The starting design was an antibody Fv set against a bacterial thioesterase. Its heavy-chain loops lay mostly across helices, while its light chain reached a neighboring patch of strands and loops.

Target: MSDSLIVYKGVAHPELCDVMGHMTTRHYIAMFDDASYHFLYTVFGWSGEQAKTDNRGWADVKHVIEYQDEVAAGDLLELRANFVKVGNKSITVSYSMFNLAKNQLAATLESTSVYFDTLNRKAIPLTESMQAQAKPYL

Starting design: VH: EVQLVQSGAEVKKPGASVKVSCKASGYFFIFFFDHWVRQAPGQGLEWIGGILPVTGDTFYRRKFQGRVTMTADTSTSTVYMELSSLRSEDTAVYYCARGKVGPDFIAYWGQGTLVTVSS VL: DVQVTQSPSSLSASVGDRVTITCRSSESSNENEPRLSLSWYLHKPGKAPQLLIYEASYRFSGVPDRFSGSGSGTDFTLTISSLQPEDFATYYCQQSQNGQWTFGQGTKVEIK

All structures and effects on binding came from computation, and none was tested experimentally. Numbering runs sequentially along each chain. Binder residues are marked heavy or light, and the rest belong to the target.

Heavy D104 hydrogen-bonded to T127, E128 and S129 at the start of a helix, heavy F31 lay against Y41 through G45, and light E33 and light E55 formed salt bridges with K122 and R56. Each step added mutations to the best design so far, called the reference.

Step one examined light Y58I with light W101M, and predicted binding fell. The tyrosine had touched L119 and hydrogen-bonded to N120, and the tryptophan had rested on E128. Losing two aromatic rings may have cost packing, but the variant could not be placed reliably on the target.

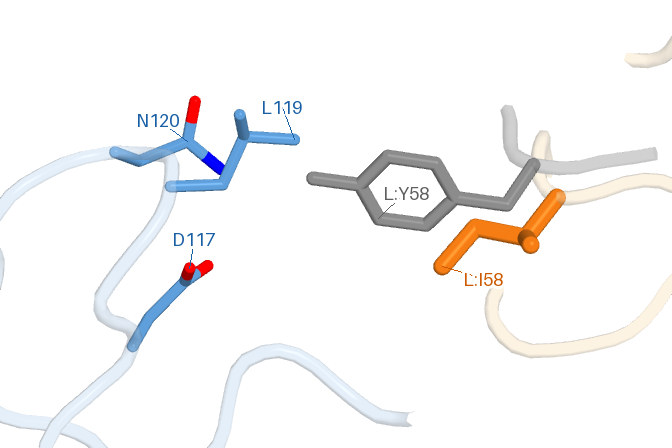
Light Y58I near D117, L119 and N120, with the old side chain gray, the new one orange and target residues blue. Dashes in these pictures mark polar contacts in a single prediction; the text follows the consensus of the predictions, so the two can differ.

Heavy L52G with light S29I came next: probably a worse binder, by prediction. Glycine removed a side chain that had met A132, whereas light S29 had lacked a stable contact. No trustworthy pose emerged to show which mattered.

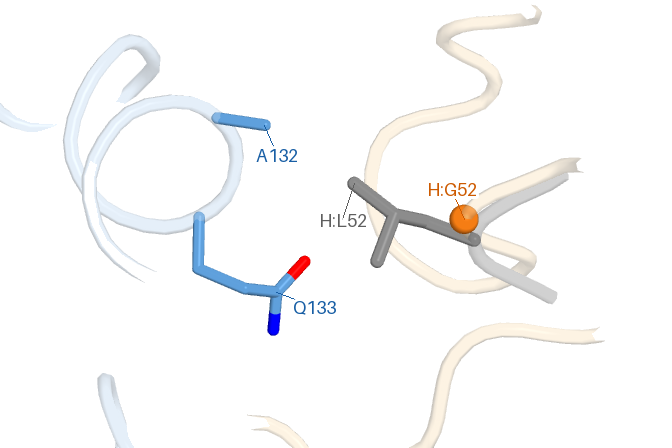
Heavy L52G beside A132 and Q133.

For heavy L52V with heavy V101L, the forecast was impaired binding. Heavy L52 had contacted A132, and heavy V101 had nestled among F44, M130 and Q133. Leucine may have crowded that second site, although its position was uncertain.

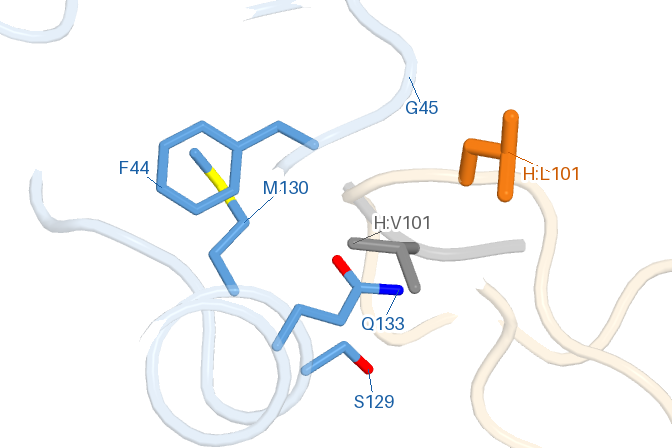
Heavy V101L among F44, M130 and Q133.

Following light L36D and light S96A, modeled binding weakened. The leucine had packed against I124, and the serine had only grazed E128. The new contacts were unresolved, but a charge beside hydrophobic I124 was plausibly costly.

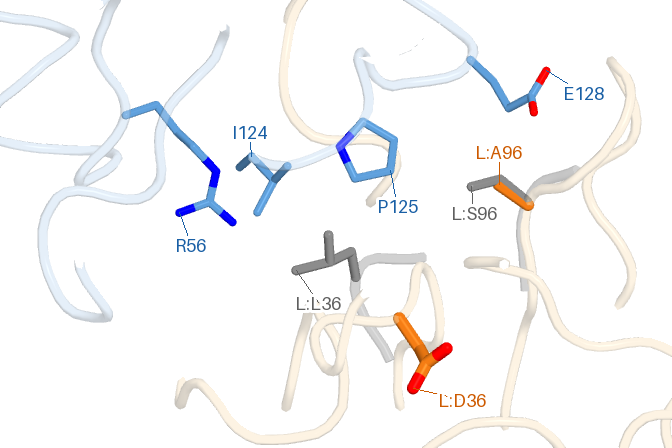
Light L36D and light S96A with I124, P125 and E128.

With heavy F29L and heavy P103V in place, the binder was predicted to underperform the reference. The phenylalanine had covered G45, while the proline had brushed D54 and S129. Lost ring packing or a looser loop could have been responsible, though neither could be checked without a dependable pose.

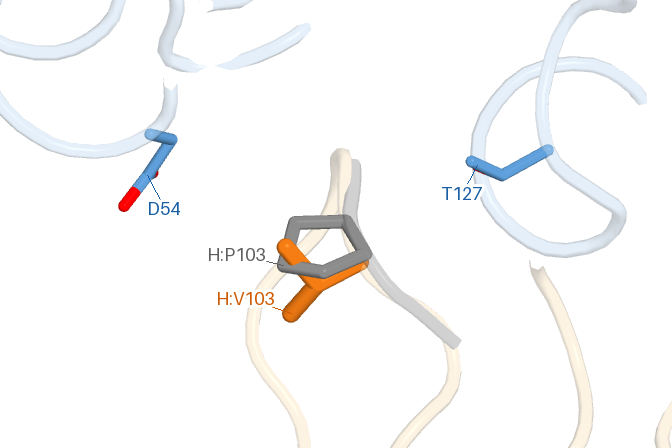
Heavy P103V near D54 and T127.

Step six tested heavy P103N, heavy D104T and light L36I, and the computed result was a loss. Threonine lacked the carboxylate that had suited the backbone at E128 and S129, a likely liability. However, the proline and the leucine against I124 changed too, and the resulting arrangement was unclear.

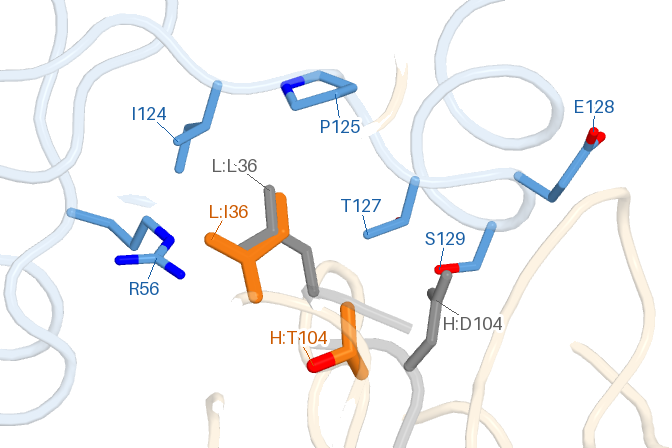
Heavy D104T and light L36I with I124, T127, E128 and S129.

Heavy G102E, light N30Q and light Y58F together read as a probable setback in predicted binding. The glycine backbone had bonded to T127 and S129, where glutamate perhaps lacked room. Phenylalanine removed the hydroxyl available to N120, and light N30 had no lasting partner. No pose was secure enough to confirm a cause.

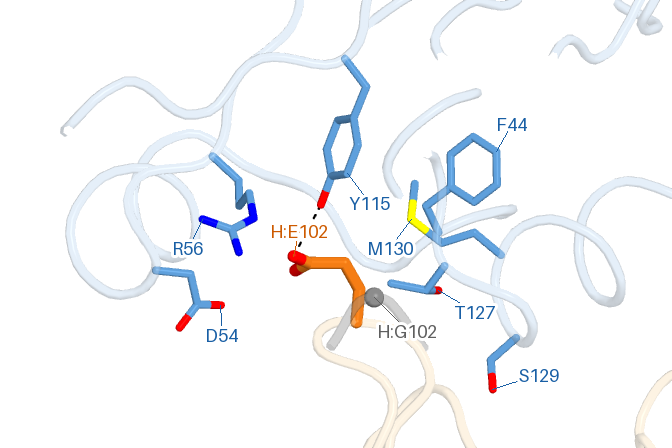
Heavy G102E near D54, Y115, T127 and S129.

For heavy F33Y, heavy L52I and light Y58L, the prediction was weaker binding. The original residues had met S129, A132 and the L119–N120 pair, respectively. With the variant's placement unsettled, contacts offered no explanation. The starting design remained the reference.

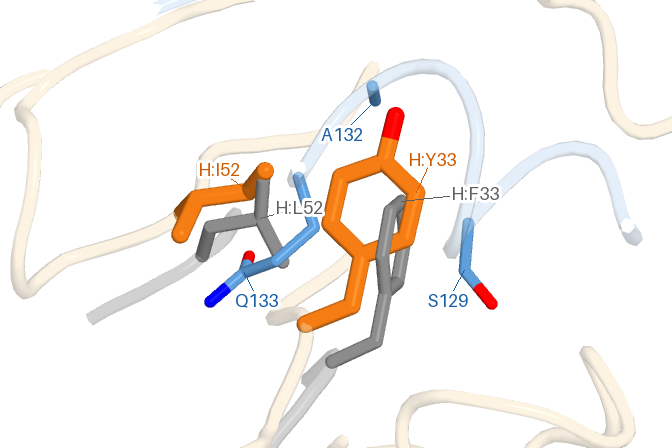
Heavy L52I and heavy F33Y beside S129, A132 and Q133.

Following heavy F31H, heavy D57Y and light N30D, modeled binding improved, and all three were carried forward. Histidine kept much of the phenylalanine's packing and added hydrogen bonds to the backbone of Y41, T42 and G45. Tyrosine lay against K135 and P136, where aspartate had scarcely reached. Light D30 made no stable contact.

The two heavy-chain rings therefore seemed the likelier contributors, though neither was tested alone. The gain came despite losing the salt bridge from heavy K100 to D54 and the packing of light Y58 on L119.

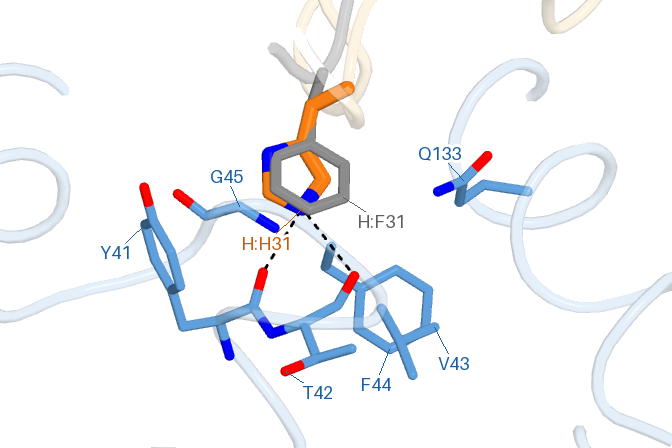
Heavy F31H with Y41, T42, F44 and G45.

With heavy L52V and heavy P103K in place, the binder outperformed the reference in prediction and replaced it. Valine preserved contact with A132 and Q133. Lysine packed against D54, and its backbone hydrogen-bonded to S129, perhaps outweighing an unfavorable approach to positively charged R56. Heavy V101 meanwhile traded F44, M130 and Q133 for G45. Since heavy L52V had also appeared in a losing combination, its own contribution stayed open.

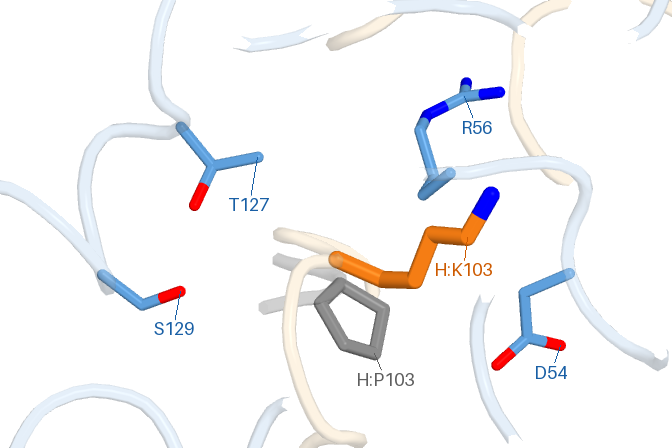
Heavy P103K near D54, R56 and S129.

Step eleven examined heavy H31Y, heavy V52L and heavy V101E, and predicted binding dropped below the reference. Tyrosine packed on Y41 and T42, where histidine had met Y41 and G45. Leucine kept Q133 but lost A132. Glutamate stayed against G45 and gained a backbone hydrogen bond to Q50. Partly burying its charge may have cost more than the new bonds returned.

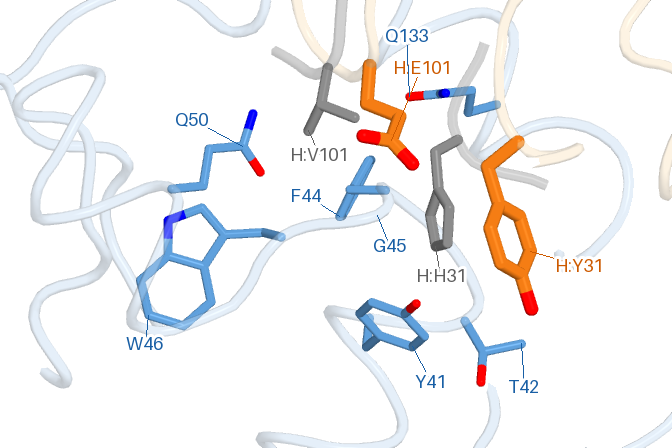
Heavy H31Y and heavy V101E with Y41, T42, G45, Q50 and Q133.

Heavy F33V with light N98K followed: probably a better binder, by prediction, and the new reference. Valine retained S129 and exchanged A132 for Q133. Lysine kept the backbone hydrogen bond to E128. A smaller side chain at heavy 33 may have fitted the helix better, but these modest contact changes did not clearly explain the gain.

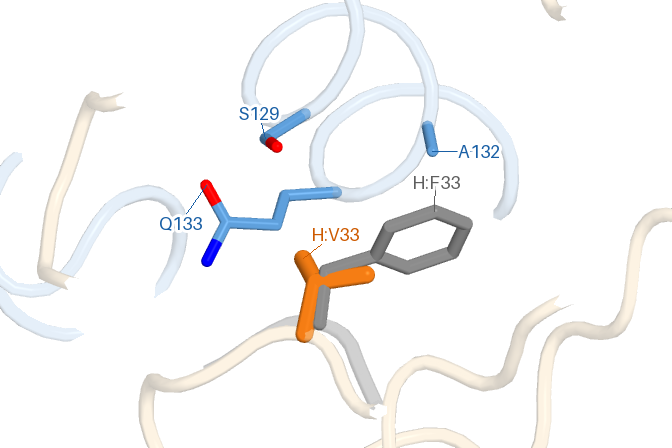
Heavy F33V beside S129, A132 and Q133.

For heavy G102M, light N32D and light P34Y, the expected effect was poorer binding. Methionine reached F44, W46 and Y115, where glycine had made little contact. Aspartate gained a salt bridge with K122, and tyrosine found no steady partner. However, heavy H31 and heavy V33 both lost contacts with Q133, suggesting that filling one space disturbed the fit nearby.

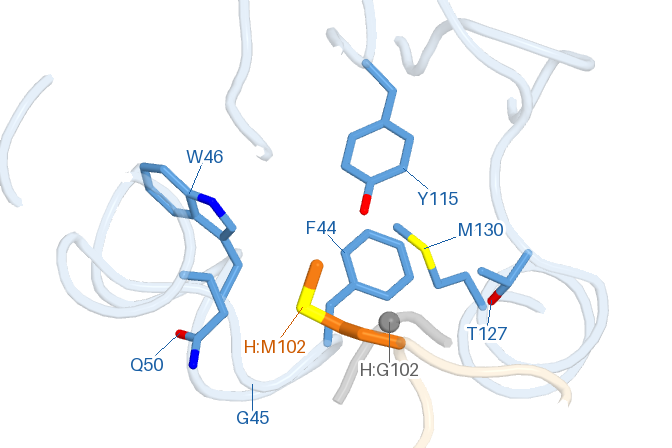
Heavy G102M among F44, W46 and Y115.

Following heavy K103G and light E33D, computed binding was about unchanged, so the reference stood. Glycine gave up the D54 packing and S129 hydrogen bond but removed the charge near R56. The shorter aspartate lost the K122 salt bridge. New contacts from light N32 to N88 and P125 may have helped compensate.

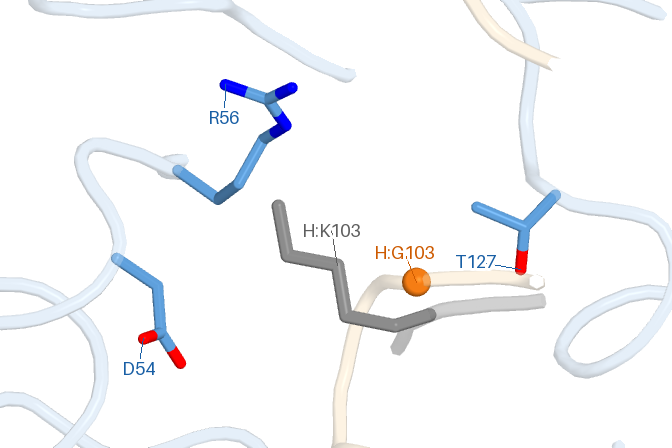
Heavy K103G near D54, R56 and T127.

The best design was thus the one from step twelve, predicted to bind far better than the start. It carried heavy F31H, F33V, L52V, D57Y and P103K, plus light N30D and N98K.

Final design: VH: EVQLVQSGAEVKKPGASVKVSCKASGYFFIHFVDHWVRQAPGQGLEWIGGIVPVTGYTFYRRKFQGRVTMTADTSTSTVYMELSSLRSEDTAVYYCARGKVGKDFIAYWGQGTLVTVSS VL: DVQVTQSPSSLSASVGDRVTITCRSSESSDENEPRLSLSWYLHKPGKAPQLLIYEASYRFSGVPDRFSGSGSGTDFTLTISSLQPEDFATYYCQQSQKGQWTFGQGTKVEIK

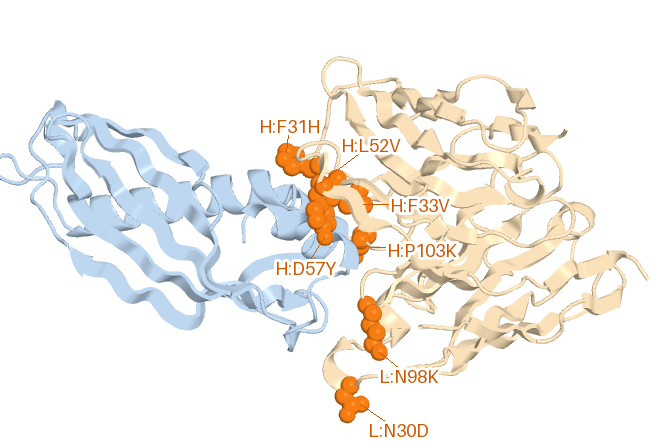
The final complex, with the target pale blue, the binder pale orange and side chains changed from the start as orange spheres.

What did this target want? The predictions favored combinations with a small polar ring at heavy 31 for the backbone of Y41 and T42, compact hydrophobic side chains at heavy 33 and 52 near Q133, and an aromatic ring at heavy 57 against K135 and P136. Lysine at heavy 103 fitted but appeared dispensable. The best design also retained heavy D104 and light W101 at E128 and S129, hydrophobic light L36 on I124, and light-chain glutamates facing R56 and K122.

The predictions disfavored combinations that enlarged heavy V101 or heavy G102, or replaced heavy D104, light L36, light Y58 or light W101. Because mutations always came in groups, these were reasons for caution at each position rather than isolated effects.